An arginine on a helix of the flagellar protein FliL anchors this site, offering a charged tip for hydrogen bonds and a long stem to pack against. Around it lie a helical face dotted with glutamates and neighbouring strands bearing isoleucines.

The target sequence is: MRKLTNMLVLIMLLGCGLSSSFHAQAEDGAPKDYAYFGFEPDIITNYISKQSKKIGYVRITMEIMVASPDHIAIIEHHAPLLRAAVVEVLGEQDELKVKSPTGKSEIRELCFETINRLLKEETGQELAVSLLFTKYIYH

The starting binder, a three-helix miniprotein, is: DERDFQAFLAMFVFEERVERGLVGPDQVAEMRARRAKLVADPKKRPEEERALAAYRRLKRRSQ

Co-folded model of the target and the binder:
């Protein structure tokens, strides 16, 4: 009796969660025309290794997702400032952070927050919906 | 060219870290040799000026 009741409750919870999540998120509040700005060339800069006498090197292919194609030209206009900010963020990171999966995620979030802070200051709006590292290579 | 622009940006960030005492002497020597080579090319001077302007804008906003 208790085993059968527990199985029914578990199945109903799984089914309800799956159905509601997929349907509601796909249609409510989502922008219809996402677009991507890519930095060309890739972001390339140094990091400092305390274990090595060499200067480290990181290369990132970075894309900014925006809610409308109309935002791309605005991002392009400010791209020199945004590239400078990303280079600064990366240049302040230590080797252990650059080379770890957790550190990579923290760096991406910091870049995203910094980009949106600058976009808000320059344009009045946080134009970046998401930030993507489509390539992340270190040496 | 954006590669030169970015190289100057990375140099400015590195030099700030040197001023803060965050860089070992071997890395300072290596990066200053790279800086000397980069700034010696007069064809790159417009990109150096553009990078300095962008870096100064950034520093004013990081307050």
């Amino acid at each position: 009796m208790r085993k059968l009741t527990n199985m029914l409750v578990l199945i109903m919870l799984l089914g309800c969660g799956l159905s509601s999540s997929f349907h509601a998120q796909a249609e409510d509040g989502a922008p219809k025309d996402y677009a991507y700005f890519g930095f060309e060339p890739d972001i390339i800069t140094n990091y400092i290794s305390k274990q090595s006498k060499k200067i480290g090197y990181v290369r990132i292919t970075m894309e900014i997702m925006v809610a409308s194609p109309d935002h791309i030209a605005i991002i392009e206009h400010h791209a020199p400032l945004l590239r400078a900010a990303v280079v600064e963020v990366l240049g302040e990171q230590d080797e252990l952070k650059v080379k770890s999966p957790t550190g990579k995620s923290e760096i991406r979030e910091l870049c995203f927050e910094t980009i949106n802070r600058l976009l808000k200051e320059e344009t009045g709006q946080e134009l970046a919906v998401s930030l993507l590292f489509t390539k992340y290579i270190y040496h | 060219d954006e590669r030169d622009f970015q190289a100057f940006l990375a140099m400015f960030v590195f030099e700030e870290r040197v001023e803060r005492g965050l860089v070992g002497p071997d890395q300072v020597a290596e990066m200053r040799a790279r800086r000397a080579k980069l700034v010696a090319d007069p064809k790159k001077r417009p990109e150096e000026e553009r990078a300095l302007a962008a870096y100064r804008r950034l520093k004013r906003r990081s307050q």

All structures here are computed, and every verdict on binding is a prediction from a modelled interface, not a measurement. That arginine is target Arg83, met by binder Gln6. Each variant is built on and compared with the template, the best design so far.

What does L58Y+R61S do in the binder's third helix? This variant is predicted to bind more tightly and becomes the template. Tyr58 keeps leucine's contacts with target Ala85 and Glu88 and trades Ala84 for Leu118. Ser61 gives up arginine's salt bridges to target Glu121 and Glu122 but makes a backbone hydrogen bond with Arg117. The ring may cover this surface better, though neither substitution is tested alone.

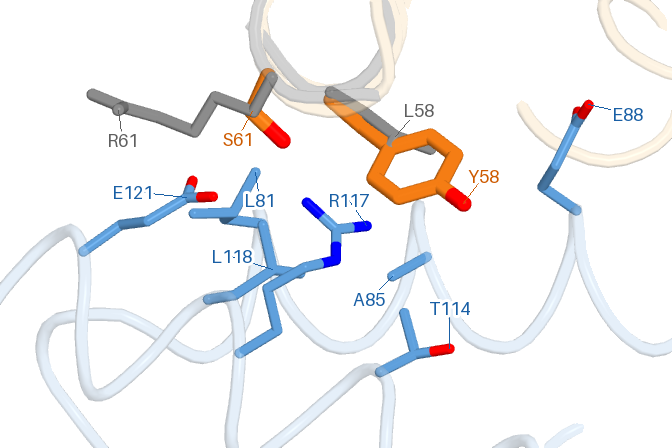
L58Y+R61S near target Ala85, Glu88, Arg117 and Leu118, with old side chains gray, new ones orange and target residues blue. The close-ups each come from a single predicted structure, whose polar contacts are dashed; a bond that most other predictions lack is treated as absent in the text.

How does L9I+R17Y fare in the first helix? Predicted binding is much weaker, and no reliable pose emerges. In the template, Leu9 lies against target Arg83, Ala84 and Val87, while Arg17 hydrogen-bonds to the backbone of target Gly91. A branched isoleucine or a stiff ring might disturb either fit.

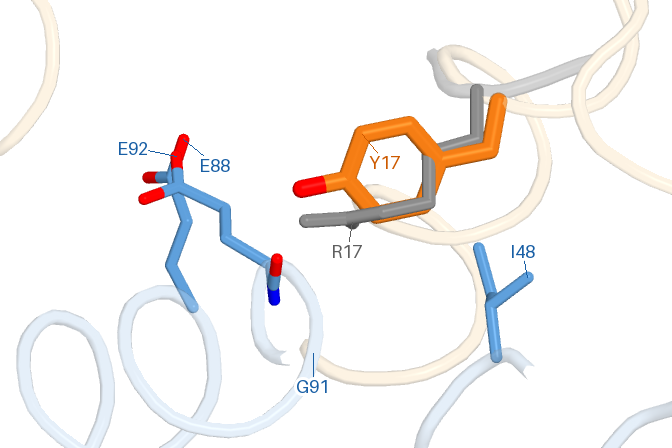
R17Y beside target Ile48, Glu88, Gly91 and Glu92.

What about E2Q+F5Y, near the binder's N-terminus? The pair is predicted to bind far more weakly. Gln2 still touches target Pro41, and Tyr5 keeps phenylalanine's contacts with target Pro80 and Arg83, adding a hydrogen bond to the Pro80 backbone. Elsewhere, binder Arg34 leaves target Tyr57 and binder Ala54 leaves Pro80. The local contacts do not explain so large a drop.

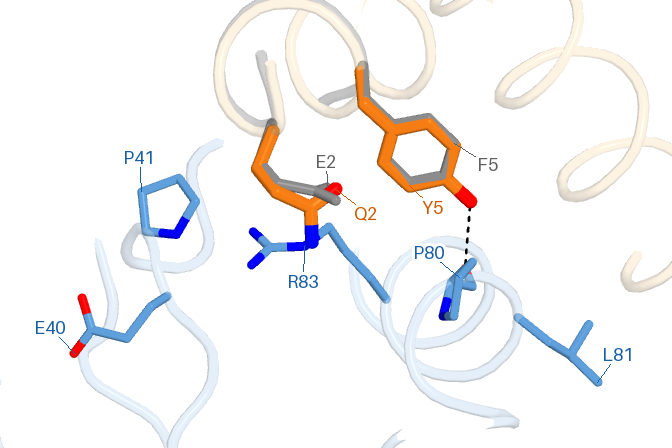
F5Y+E2Q with target Pro41, Pro80 and Arg83.

How does the binder respond to L22I+A54L? It is predicted to bind more weakly. Ile22, in a loop, settles against target Ile48, which leucine only grazed, and Leu54 in the third helix reaches target Leu81 as well as Pro80. Binder Arg34, however, loses its hydrogen bond to target Tyr57, so the added packing may come at a cost elsewhere.

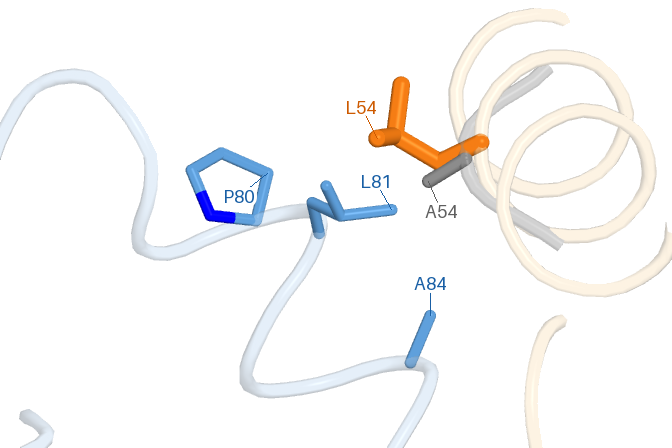
A54L next to target Pro80, Leu81 and Ala84.

What happens with Q6R+Q27M? Binding is predicted to be much weaker, with no dependable placement. Gln6 had hydrogen-bonded to target Arg83 and the backbone of Asp42 and Ile44, and Gln27, in the second helix, to the target backbone at Ser49, Ser52 and Lys54. Methionine cannot replace those bonds, and Arg6 would bring a positive charge up to Arg83.

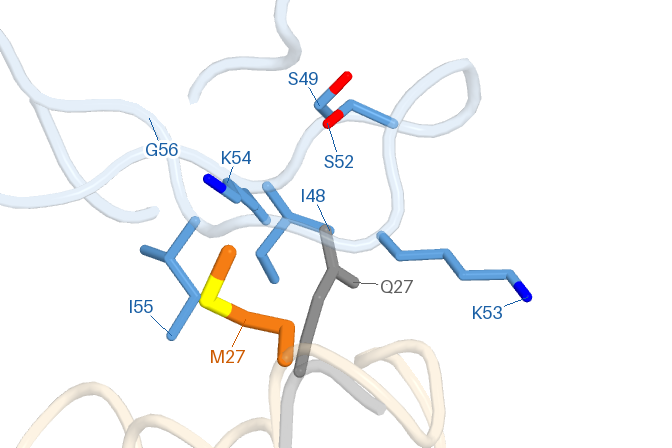
Q27M laid onto the template's pose, near target Ser49, Ser52, Lys54 and Ile55.

Where does E2I+L22V+S61D lead? It leads to far weaker predicted binding. Ile2 stays on target Pro41, while Val22 loses leucine's faint touch on target Ile48. Asp61 drops serine's bond with target Arg117 and puts a negative charge near Glu121 and Glu122, making repulsion a plausible contributor.

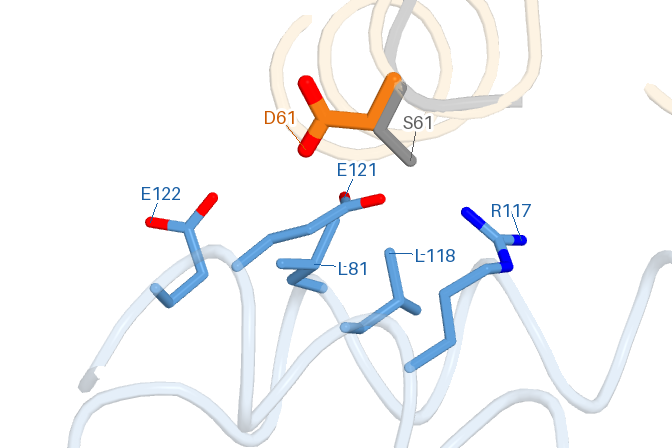
S61D among target Arg117, Glu121 and Glu122.

How does R17L+Q27I+R57M compare? This variant is predicted to bind much more weakly and finds no trustworthy pose. Nonpolar side chains cannot supply Arg17's hydrogen bond to target Gly91, Gln27's bonds to the target backbone or Arg57's salt bridge with target Glu122. Any of these losses could matter.

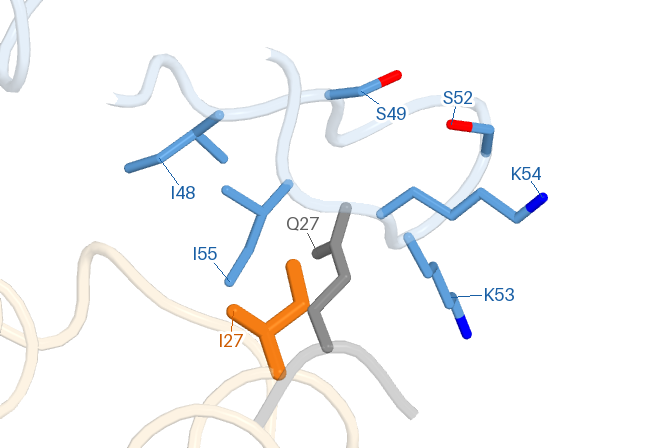
Q27I near target Ser49, Ser52, Lys54 and Ile55.

What comes of R17Q+D26E? The binder is predicted to bind more tightly, and both substitutions enter the template. Gln17 preserves the bond to target Gly91 and also rests against Ile48. Glu26 gives up aspartate's salt bridge with target Lys53, whose backbone now pairs with that of binder Gly24. Binder Arg57 also gains a salt bridge with target Glu121. Other contacts lapse, so the benefit may lie in the overall seating.

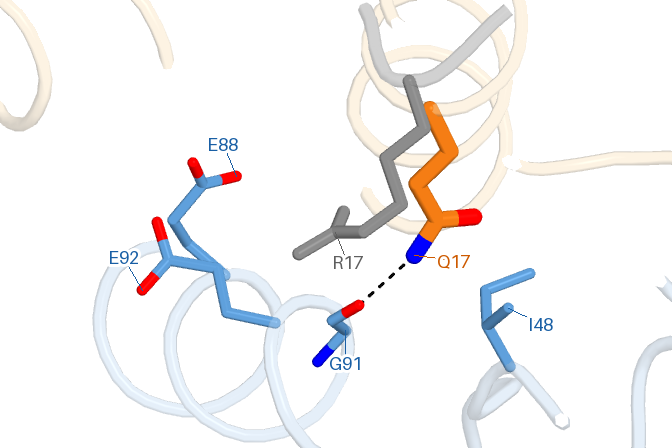
R17Q with target Ile48, Glu88, Gly91 and Glu92.

What is the effect of Q17E+Y58D? Predicted binding becomes far weaker, and the pose is unresolved. Glu17 lacks the amide that can donate a hydrogen bond to target Gly91. Asp58 removes the ring lying across target Ala85, Glu88, Thr114 and Leu118. Both add negative charge near an acidic helix, which probably compounds the losses.

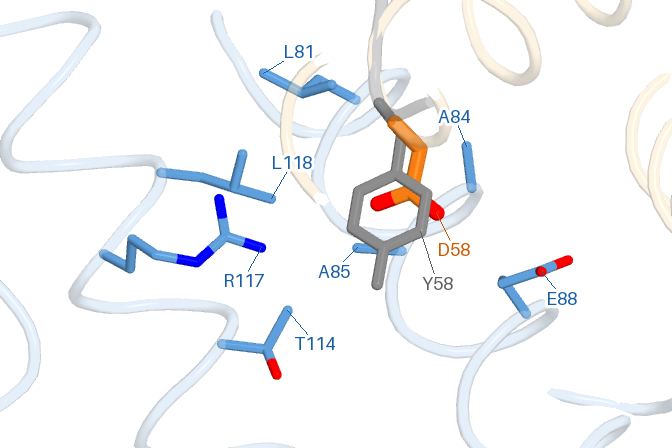
Y58D laid onto the template's pose, by target Ala85, Glu88, Thr114 and Leu118.

And F14Q+V23L? The variant is predicted to bind much more weakly, in a shifted pose. Phe14 in the first helix had rested on target Ile55, with the loop's Val23 brushing it too, but neither replacement holds a lasting contact. Binder Gln6 loses target Ile44, and binder Gly24 loses Lys53. This suggests that a small hydrophobic cluster helps position the binder.

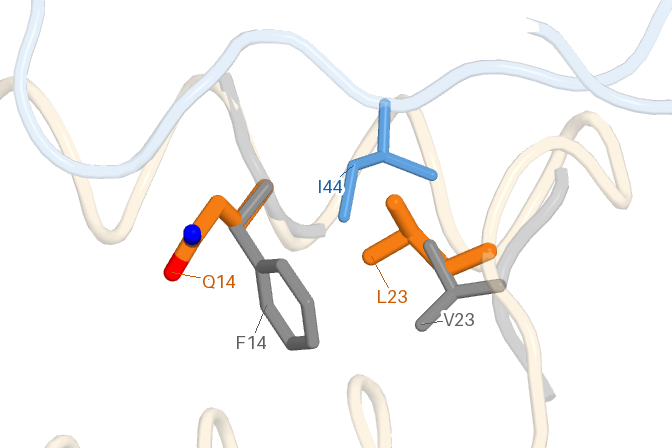
F14Q+V23L and target Ile44, with the old binder laid onto the new pose.

What does A10V+M31Q+S62R bring, with a substitution in each helix? Tighter binding is predicted, and this becomes the template. Val10 packs against target Thr45, which alanine scarcely reached. Gln31 keeps methionine's contact with target Ile55 and adds a hydrogen bond to Tyr57. Arg62, replacing a serine that grazed target Arg117, forms salt bridges with Glu88 and Glu92. Each could contribute, and the gain comes despite binder Gln17 losing its bond to target Gly91.

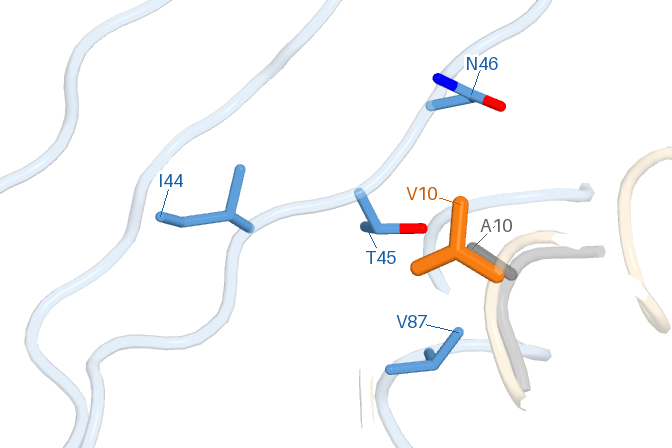
A10V beside target Ile44, Thr45, Asn46 and Val87.

How does Q6H+F14Q turn out? It is predicted to bind far more weakly, and the model cannot place it with confidence. A rigid histidine may struggle to reproduce Gln6's bonds to target Asp42 and Arg83, while Gln14 again removes the ring from target Ile55.

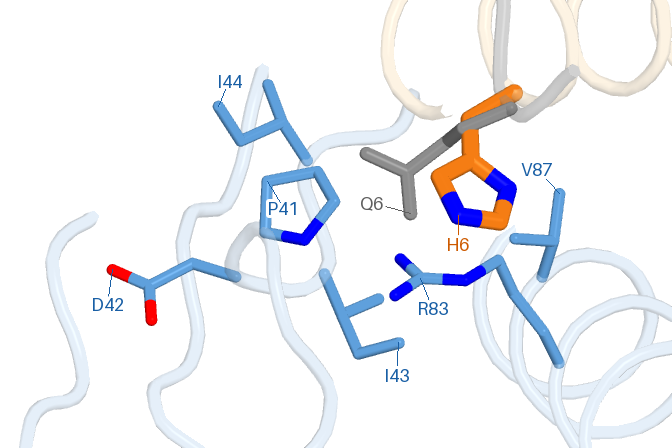
Q6H laid onto the template's pose, near target Asp42, Ile44 and Arg83.

What follows from F5W+L9I+V10I in the first helix? Much weaker binding is predicted. Trp5 keeps target Pro80 and Arg83 and hydrogen-bonds to the Pro80 backbone, as tyrosine did. Ile9 exchanges target Arg83 for Val87, which binder Val13 loses, and Ile10 stays on target Thr45. Crowding is possible, but the contacts offer no clear explanation.

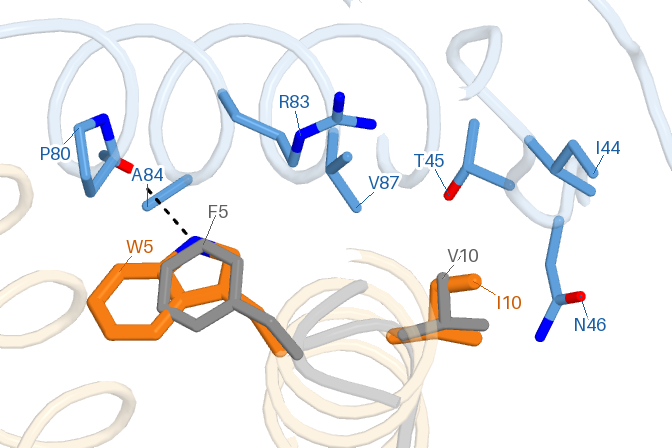
F5W+V10I with target Thr45, Pro80 and Arg83.

What does R3E+V23L change? It makes predicted binding far weaker. Glu3 touches target Pro41 as arginine did, but Leu23 loses valine's contact with target Ile55. Binder Gly21 and Gly24 also lose their backbone bonds to target Lys53, and binder Gln17 leaves Ile48. The longer side chain may unseat the loop.

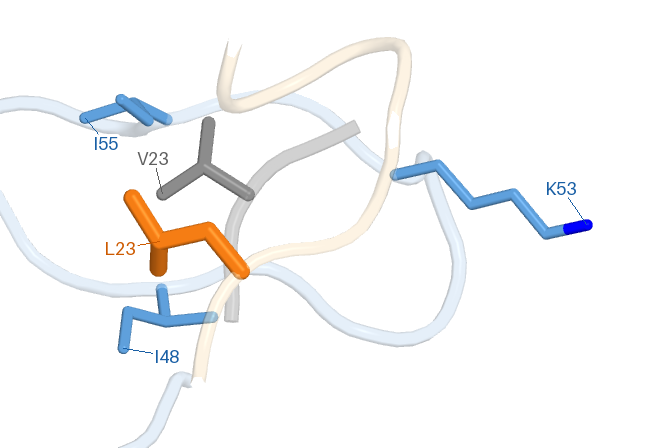
V23L near target Ile48, Lys53 and Ile55.

What if the pairing is R3E+Q6H? This variant is predicted to bind more weakly. Glu3 remains on target Pro41, and His6 keeps the bond to target Arg83 while switching its backbone partner from Asp42 to Ile44. Binder Glu2 loses target Pro41, and binder Gln27 its bond to Ile55. Since histidine can hold a pose here, F14Q probably contributed to the larger drop with Q6H+F14Q.

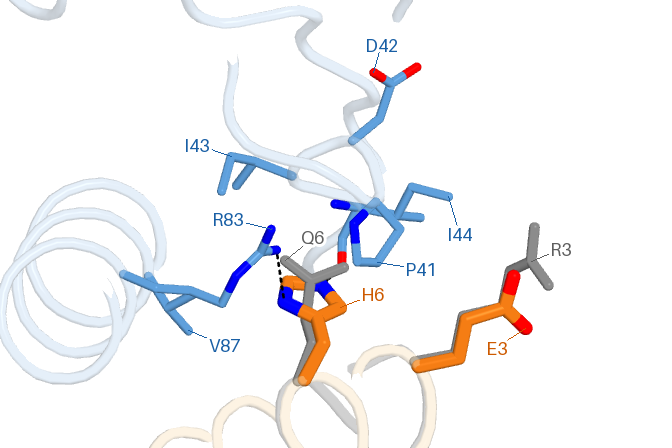
Q6H+R3E with target Pro41, Asp42, Ile44 and Arg83.

How does V23L+R57K behave? The binder is predicted to bind much more weakly, and its pose moves. Leu23 leaves target Ile55, and the loop's bonds to Lys53 vanish again. Where Arg57 lay on target Leu81 and paired with Glu121 and Glu122, Lys57 pairs with Asp33 instead. With V23L present, lysine's own effect is unclear.

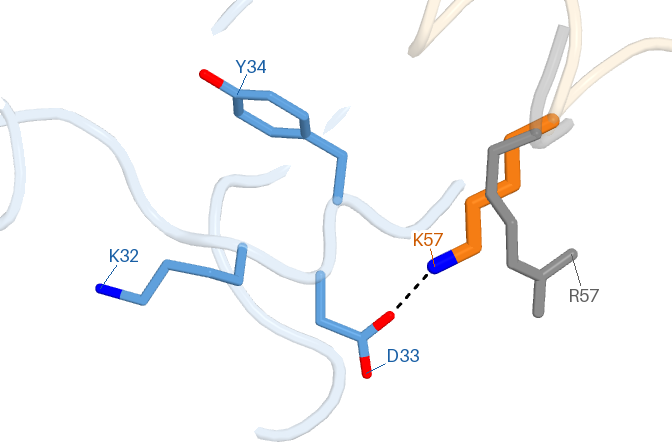
R57K by target Lys32, Asp33 and Tyr34, with the old binder laid onto the new pose.

What is the result of V13S+F14Q? Predicted binding is far weaker, without a settled pose. Val13 had packed against target Val87 and Glu88, and Phe14 against target Ile55. Polar replacements probably weaken the first helix's hold on both the target's helix and its strand.

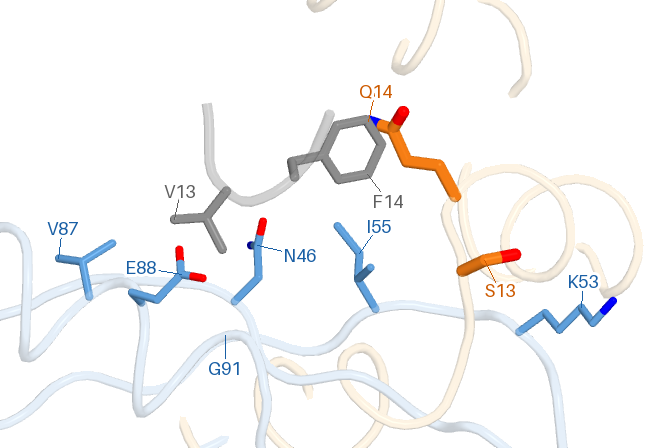
V13S+F14Q laid onto the template's pose, near target Ile55, Val87 and Glu88.

The best design combines A10V+R17Q+D26E+M31Q+L58Y+R61S+S62R. It has a confidently modelled interface and is predicted to bind far more tightly than the starting binder.

Its sequence is: DERDFQAFLVMFVFEEQVERGLVGPEQVAEQRARRAKLVADPKKRPEEERALAAYRRYKRSRQ

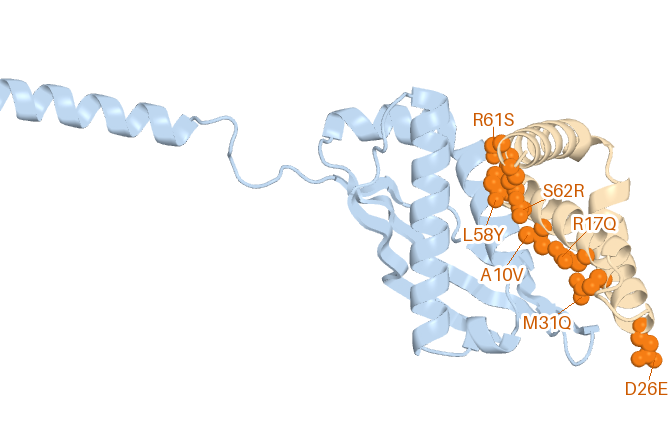
The final complex, with the target pale blue, the binder pale orange and side chains that differ from the start as orange spheres.

So what does FliL want from a binder? Although substitutions were always tested in groups, the predictions favor a snug, largely hydrophobic first helix. Binder Phe5 and Leu9 lie around target Arg83, Val10 on Thr45, Val13 on Val87 and Phe14 on Ile55, with the loop's Val23 alongside. They favor glutamine at binder positions 6, 17, 27 and 31, where it can both pack and hydrogen-bond along the target's strands. In the third helix, they favor Tyr58 over target Ala85 and Leu118, a neutral Ser61 by Arg117, and Arg57 and Arg62 facing the target's glutamates.

The predictions disfavor variants that add acids at binder positions 17, 58 or 61, enlarge the ring at 5, or put isoleucine at 9, glutamine at 14, leucine at 23 or a nonpolar side chain at 27. An extra contact does not by itself mean tighter predicted binding, so each gain should be weighed against what the rest of the interface loses.